The target is a nucleotidyltransferase family protein from an unclassified Sphingomonas, or possibly one domain of it: MIGADAPAARALADVAAAMRGAHHDWWIIGSAAVMLLGGDTRMADIDLLIDPRDSQGVLARLNVAPLPSDSNERFRSGTFARWTASTMPVEIMADLHVRNDGEWQRVTLTTRRSVSVAGETLYVPERAEMVALLHRFGRSKDLQRARLLTIEP

The starting design is a 90-residue minibinder: MEELVEELRKLFRKPGPPSWKGLFELDIEGKPSPETQEIIDERVQLRVEFNLLRWAAEEGFLSEEEIEKGYRELIEKMKKLLEKYEKINQ

Here is the predicted structure of the unmutated complex.
């Protein structure tokens, strides 16, 4: 078994530990979720989607301050923070919205699967929901990641 | 070491439940049985462990003994998983 000494496993374990105090569902999304669903891709950072009711507690436990929304023409969120003390950067988002066809749409996830890493439990959307989410994100890299989940490895 | 990695890749290429192909959501009445779902979930878990082991090995965080032990354990787990699937599919 891979221990927490490897940087990717350590960062994932650190996220899981930080989220044990959360009261609501949370997910890893983005490239880390693709990897945790079995996609053959490295992760450079961890995108963490949390419930806005957990924002204050999570940010306090991590000792990070909220940042201005990292809004652009595609994404905005009600809570945004960046945690860099672990072995990989973690971007924390609550109340995430994505723009598609001129409309802002809230990201609402309805599935959740668990994955074990270094004795810790992490959560991601089920494969089909993650594929649909990546298509909604619509960047070239998101479409490539979706392909990794729709084509058997 | 390359032999162990290749053996493991071969095991992951063997046929499995349709949802290993990523298209199960198109058939709304085709949800796997609980037993098949457990096999699907375990295969994903083993793939994640395989990826993490490879990266740790490439970055020098593990000894050759740890790497070999890790790959041999994954191979054994994957063989048992495939045997379990074959029994269900009979």
């Amino acid at each position: 078994m891979i221990g927490a000494d490897a940087p990717a496993a350590r960062a994932l374990a650190d996220v899981a530990a930080a989220m044990r105090g959360a009261h609501h569902d949370w997910w890893i999304i983005g490239s880390a979720a693709v990897m945790l669903l079995g996609g053959d891709t490295r992760m450079a950072d961890i995108d963490l989607l949390i419930d806005p009711r957990d924002s204050q507690g999570v940010l306090a436990r991590l000792n990070v301050a909220p940042l201005p929304s990292d809004s652009n023409e595609r994404f905005r969120s009600g809570t945004f923070a960046r945690w860099t003390a672990s072995t990989m950067p973690v971007e924390i988002m609550a109340d995430l919205h994505v723009r598609n066809d001129g409309e802002w749409q809230r990201v609402t996830l309805t599935t959740r699967r668990s994955v074990s890493v270094a004795g810790e439990t992490l959560y991601v959307p089920e494969r089909a929901e993650m594929v649909a989410l990546l298509h909604r994100f619509g960047r070239s890299k998101d479409l490539q990641r979706a392909r990794l989940l729709t084509i058997e490895p | 070491m390359e032999e162990l990695v290749e053996e493991l890749r071969k095991l992951f290429r063997k046929p499995g439940p349709p949802s290993w192909k990523g298209l199960f959501e198109l058939d709304i009445e085709g949800k796997p049985s609980p037993e098949t779902q457990e096999i699907i979930d375990e295969r994903v878990q083993l793939r994640v462990e395989f990826n993490l082991l490879r990266w740790a090995a490439e970055e020098g965080f593990l000894s050759e003994e740890e790497i070999e032990k890790g790959y041999r354990e994954l191979i054994e787990k994957m063989k048992k998983l495939l045997e379990k699937y074959e029994k269900i599919n009979q």

The site centers on target residues Met35 to Arg42, flanked by the target's N-terminal segment, a strand around Arg113 and the C-terminal tail. The binder lays its third helix across this surface. All structures and binding effects described here are computed, and none has been measured.

## Variant 1

What happens when the starting binder takes Arg47Ala, Val48Lys and Asn51Gln together?

Prediction: The variant is predicted to bind far worse. In the starting design's third helix, Arg47 rests against target Gly38 and Pro153, Val48 sits among target Met35, Leu36 and Val115, and Asn51 hydrogen-bonds to the backbone of target Gly39. The variant cannot be placed reliably on the target. A charged lysine in a nonpolar patch is a plausible cause, though any of the substitutions may contribute.

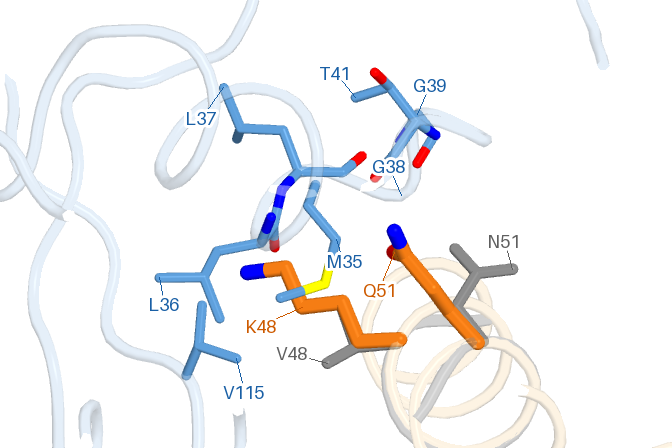
Asn51Gln and Val48Lys are overlaid on the earlier pose near target Met35, Leu36, Gly39 and Val115, with old side chains gray, new ones orange and target residues blue. The close-ups each come from a single predicted structure, whose polar contacts are dashed; only those that persist from model to model count as bonds in the text.

## Variant 2

How does the binder respond to Glu59Tyr, late in its third helix?

Prediction: The predicted effect is strongly negative. Binder Glu59 forms a salt bridge with target Arg42, and with tyrosine no dependable complex emerges. Trading the carboxylate for a bulky, neutral ring probably removes an important charge pairing.

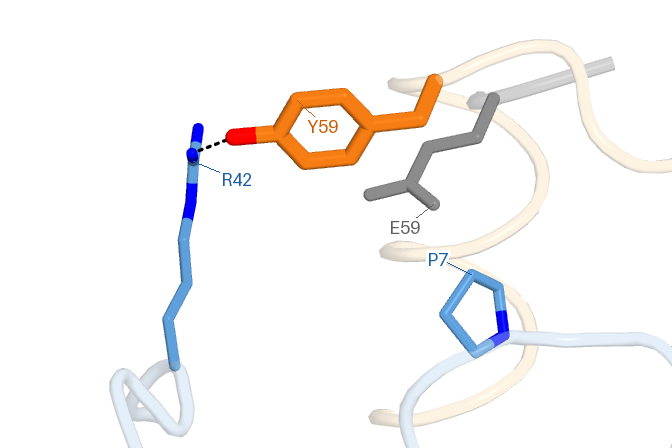
Glu59Tyr is shown with target Pro7 and Arg42.

## Variant 3

What follows from combining Val44Trp, Arg47Thr and Phe61Met?

Prediction: This variant underperforms badly in silico. In the running best, Val44 contacts target Leu37 and Arg113, Arg47 reaches target Gly38 and Pro153, and the loop residue Phe61 covers target Ala6 and Pro7. The new arrangement is too uncertain to read. Tryptophan may be too large, threonine too short or methionine too flexible, but their effects cannot be separated.

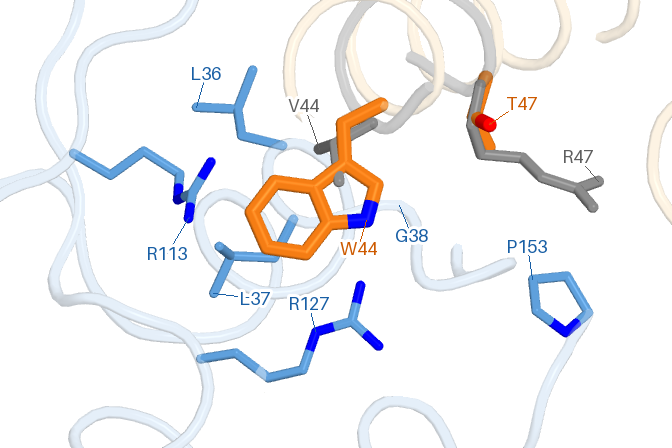
Val44Trp and Arg47Thr are shown with target Leu37, Gly38, Arg113 and Pro153.

## Variant 4

How do Leu52Glu, Trp55Tyr and Lys87Glu affect the design?

Prediction: The set is predicted to be very harmful. Binder Leu52 originally lies against target Ile2 and Val117, and Trp55 spreads over target Met35, Thr41 and Arg42. Lys87, in the binder's fourth helix, has no lasting contact. No trustworthy binding mode is found for the variant, perhaps because it puts a charge beside nonpolar groups while shrinking a broad aromatic surface.

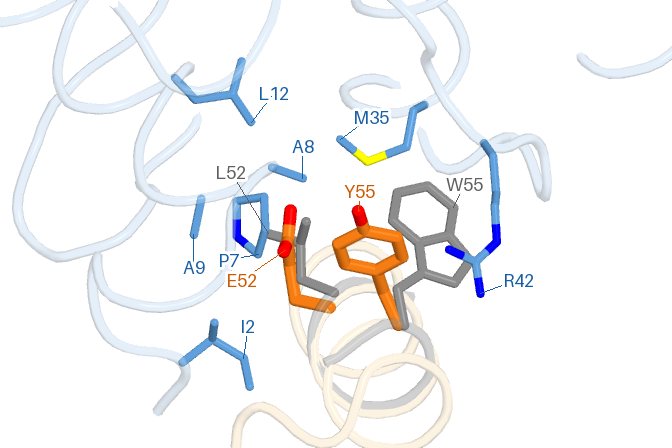
Trp55Tyr and Leu52Glu are overlaid on the earlier pose near target Ile2, Ala8, Met35 and Arg42.

## Variant 5

What does Trp20Tyr do in the binder's second helix?

Prediction: It is predicted to be harmless, with no gain, and is not kept. Trp20 only grazes target Arg127 and Glu152, and tyrosine finds no stable partner. Contact with target Ile2 passes from binder Leu53 to Ala56. The tryptophan seems to contribute little.

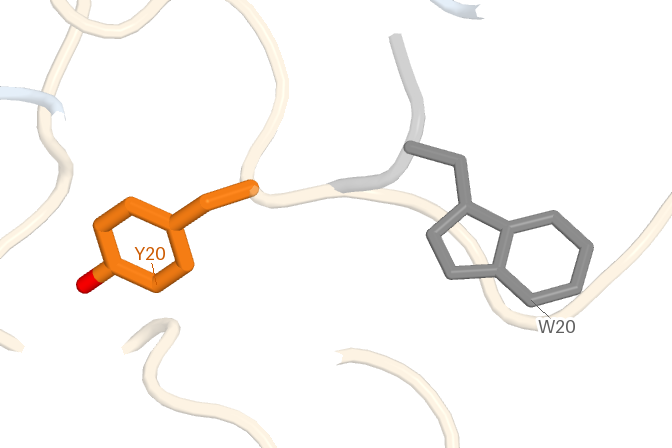
Trp20Tyr is shown with the old binder overlaid on the new pose and no target residue near enough to draw.

## Variant 6

How does a variant with Gly16Glu, Leu23Ile and Val44Phe compare?

Prediction: It is predicted to bind about as well as the running best, which stays in place. Binder positions 16, in a loop, and 23, in the second helix, have no persistent contact before or after. Phe44 keeps valine's contacts with target Leu37 and Arg113 and adds Val115. The binder shifts, and its Trp55 gains a hydrogen bond to the backbone of target Met43, while its Asp41 loses a backbone hydrogen bond with target Arg113. Such gains and losses may cancel.

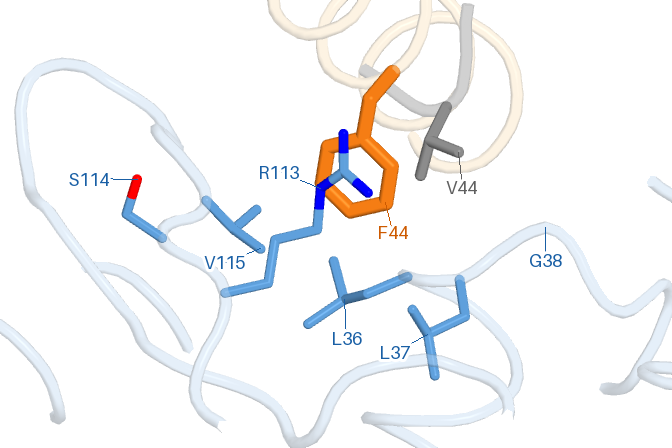
Val44Phe is shown with target Leu37, Arg113 and Val115.

## Variant 7

What is the effect of Arg54Lys in the third helix?

Prediction: The predicted effect is neutral, and the binder retains arginine. Both side chains form a salt bridge with target Asp40, suggesting that either positive group serves here.

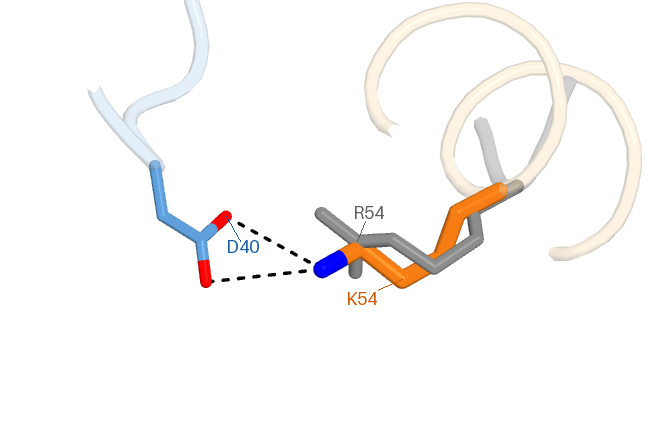
Arg54Lys is shown with target Asp40.

## Variant 8

How does Gly22Glu, in the second helix, fare?

Prediction: The variant roughly matches the running best in silico and is not adopted. Gly22 brushes target Leu149, whereas glutamate holds no regular contact. Binder Trp20 and Phe24 gain contacts with target Gly38 and Thr150, respectively, possibly offsetting contacts lost at target Arg113 and Ile2.

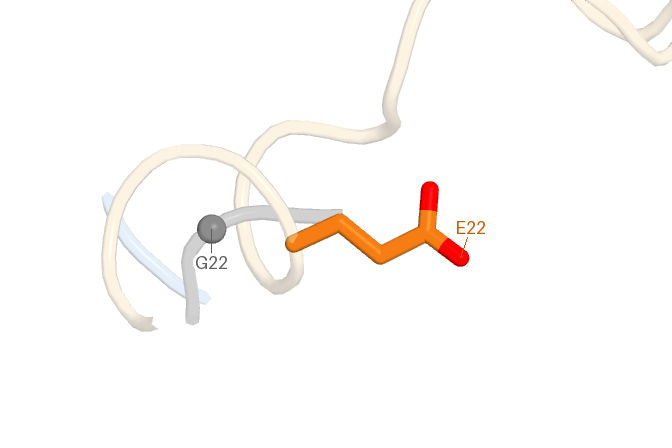
Gly22Glu is shown with the old binder overlaid on the new pose and no target residue within drawing range.

## Variant 9

What happens with Glu59Arg?

Prediction: The binder is predicted to bind much worse. Glutamate's salt bridge to target Arg42 is no longer possible, and the modelled complex becomes unreliable. Like charges may repel, but neutral tyrosine is also harmful in silico, so loss of the acid is the simplest shared explanation.

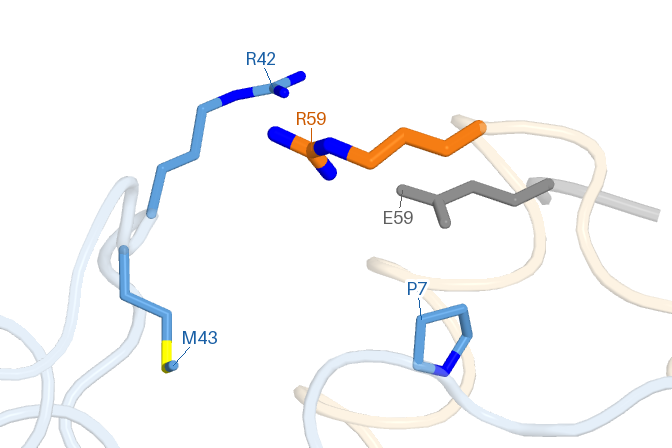
Glu59Arg is shown with target Pro7, Arg42 and Met43.

## Variant 10

What does Val48Ile do in the middle of the third helix?

Prediction: This variant outperforms the starting design in silico and becomes the running best. Valine touches target Met35, Leu36 and Val115, while isoleucine engages just Leu36. Binder Lys69 gains contact with target Ile2, and binder Asp41 and Val44 lose contacts with target Arg113. A slightly larger nonpolar side chain may fit the patch more snugly, but the contacts alone do not explain the gain.

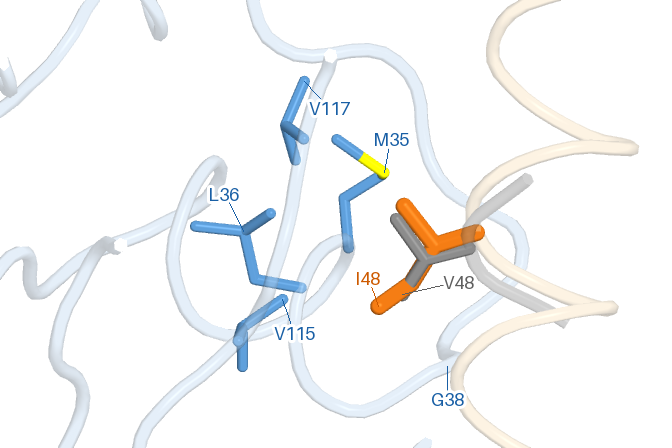
Val48Ile is shown with target Met35, Leu36 and Val115.

## Variant 11

With Ile48 in place, what do Asp27Glu, Leu53Ala and Ile67Thr do?

Prediction: Together they are predicted to be helpful, and all are carried forward. In the second helix, Asp27 has no stable contact, but Glu27 forms salt bridges with target Arg113 and Arg127, plausibly through its longer reach. Neighboring binder Ile28 now meets target Arg127 and Ala128.

Binder Ala53 settles against target Ile2, which leucine only skims in the previous design. Thr67, in the fourth helix, lightly touches the same residue, where isoleucine has no regular partner. Packing is lost between binder Gln45 and target Ser116, and between binder Lys69 and target Ile2. The salt bridges are an attractive explanation, but no substitution here is tested alone.

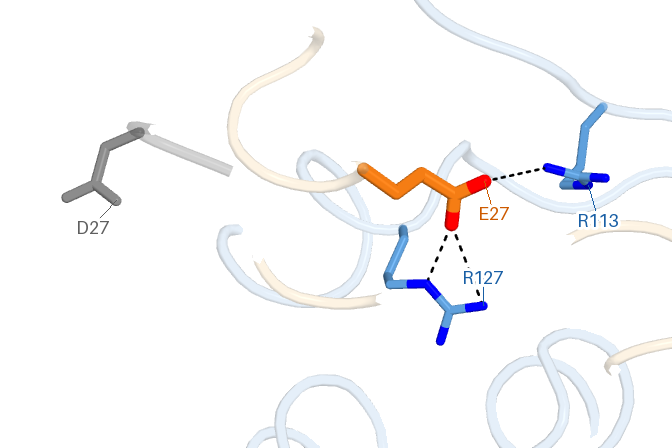
Asp27Glu is shown with target Arg113 and Arg127, with the old binder overlaid on the new pose.

## Variant 12

How does the new running best respond to Phe24Tyr, Thr36Ile and Val44Asp?

Prediction: The predicted effect is negative and large. Binder Phe24, in the second helix, lies against target Arg127 and Thr150, while tyrosine scarcely reaches Thr150. Binder position 36 stays out of steady contact. Asp44 exchanges valine's packing against target Leu37 for a salt bridge with target Arg113. Binder Glu27 loses its salt bridges, and binder Arg47 ends up near the like-charged target Arg127. The aspartate may compete with Glu27, although the tyrosine could also be costly.

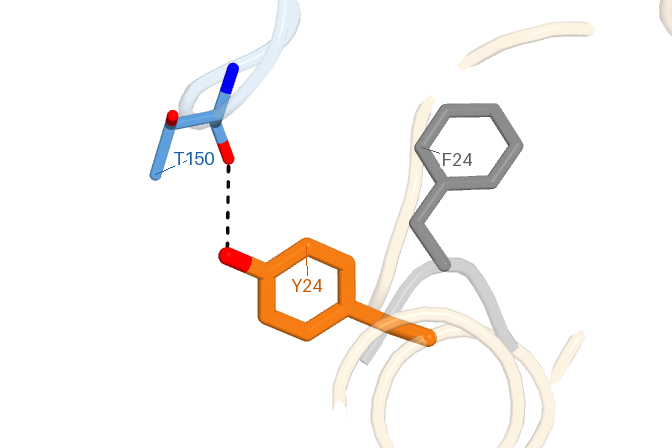
Phe24Tyr is shown with target Thr150, with the old binder overlaid on the new pose.

## Variant 13

What results from Leu23Ile, Val44Asp and Phe61Tyr?

Prediction: The variant underperforms the running best by a wide margin in silico. Binder Ile23 gains a contact with target Val131, and Tyr61 covers target Ala6 and Pro7 as phenylalanine does. Asp44 again leaves target Leu37 for Arg113, while binder Glu27 loses its salt bridges and Phe24 parts from target Arg127. The repetition casts suspicion on Val44Asp.

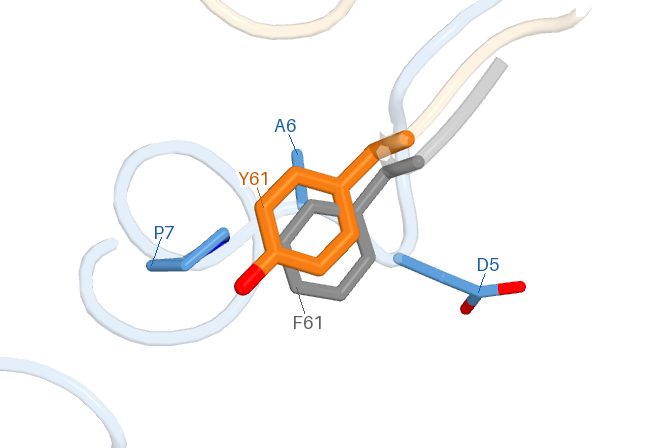
Phe61Tyr is shown with target Asp5, Ala6 and Pro7.

## Variant 14

What does Phe61Tyr do by itself?

Prediction: It is predicted to be harmless but no better, so phenylalanine stays. Either ring rests on target Ala6 and Pro7, and the added hydroxyl appears tolerated. This substitution is therefore unlikely to explain the previous variant's decline.

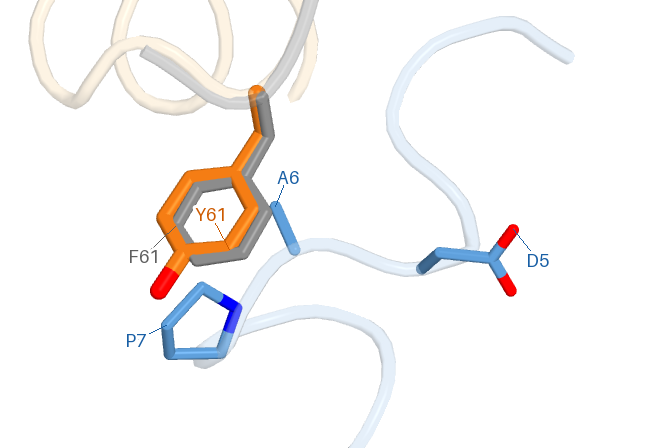
Phe61Tyr appears beside target Asp5, Ala6 and Pro7.

## Variant 15

How does the combination of Val44Asp, Glu59Asp and Phe61Tyr fare?

Prediction: It is predicted to bind far worse than the running best. Binder Asp59 preserves the salt bridge with target Arg42, and Tyr61 preserves the contacts with target Ala6 and Pro7. Once more, Asp44 pairs with target Arg113 in place of packing against Leu37, and binder Glu27 loses its salt bridges. Val44Asp is never tested alone, but it is the common factor, suggesting that a new salt bridge can cost more than it brings.

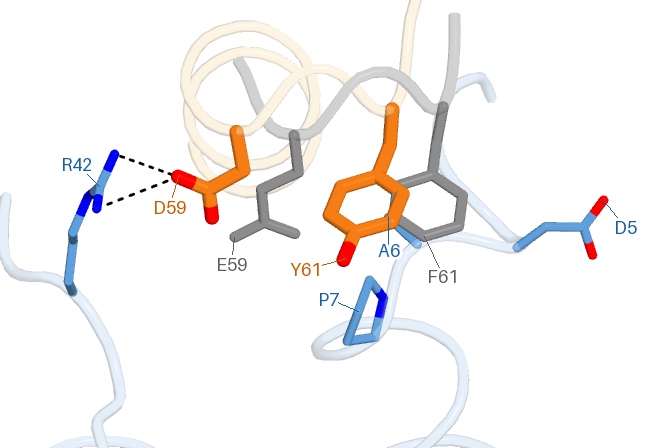
Phe61Tyr and Glu59Asp are shown with target Ala6, Pro7 and Arg42.

## What the predictions favor

The overall best is variant 11, which carries Asp27Glu, Val48Ile, Leu53Ala and Ile67Thr and is predicted to bind far better than the start.

Its sequence is: MEELVEELRKLFRKPGPPSWKGLFELEIEGKPSPETQEIIDERVQLRIEFNLARWAAEEGFLSEEETEKGYRELIEKMKKLLEKYEKINQ

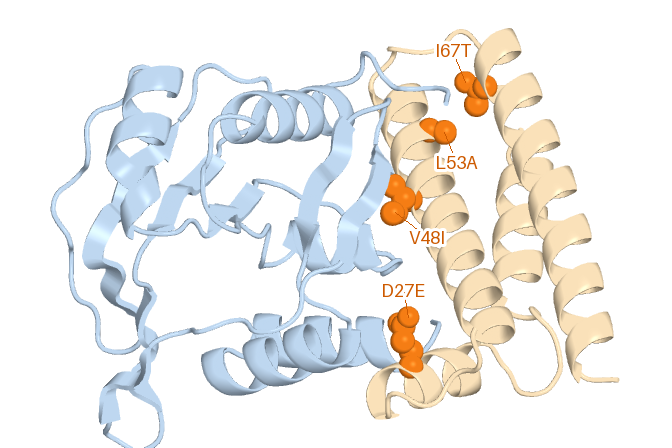
The final complex is shown with the target pale blue, the binder pale orange and the side chains that differ from the start as orange spheres.

In this confidently modelled interface, the predictions favor a nonpolar face on the binder's third helix. Val44 meets target Leu37, Ile48 meets target Met35 and Leu36, and Leu52 and Ala53 cover the target's N-terminus. Binder Trp55 spans target Ala8, Met35 and Thr41 to Met43, and either phenylalanine or tyrosine at binder position 61 suits target Ala6 and Pro7. Val48Ile is the only substitution predicted to help on its own.

Around that face, the predictions favor complementary charges. Acidic binder residues at 58 and 59 pair with target Arg42, Asp41 with target Arg113, and Glu27 with target Arg113 and Arg127, beside packing from binder Phe24 and Ile28. Basic binder residues at 43, 47 and 54 face target Glu152 and Asp40, with lysine acceptable at 54. Binder Gln45 and Asn51 supply hydrogen bonds to the target's backbone.

The clearest thing to avoid is replacing the acid at binder position 59 with tyrosine or arginine. Variants with several substitutions also argue against charge on the nonpolar face, repeatedly for aspartate at 44 and more tentatively for lysine at 48 and glutamate at 52.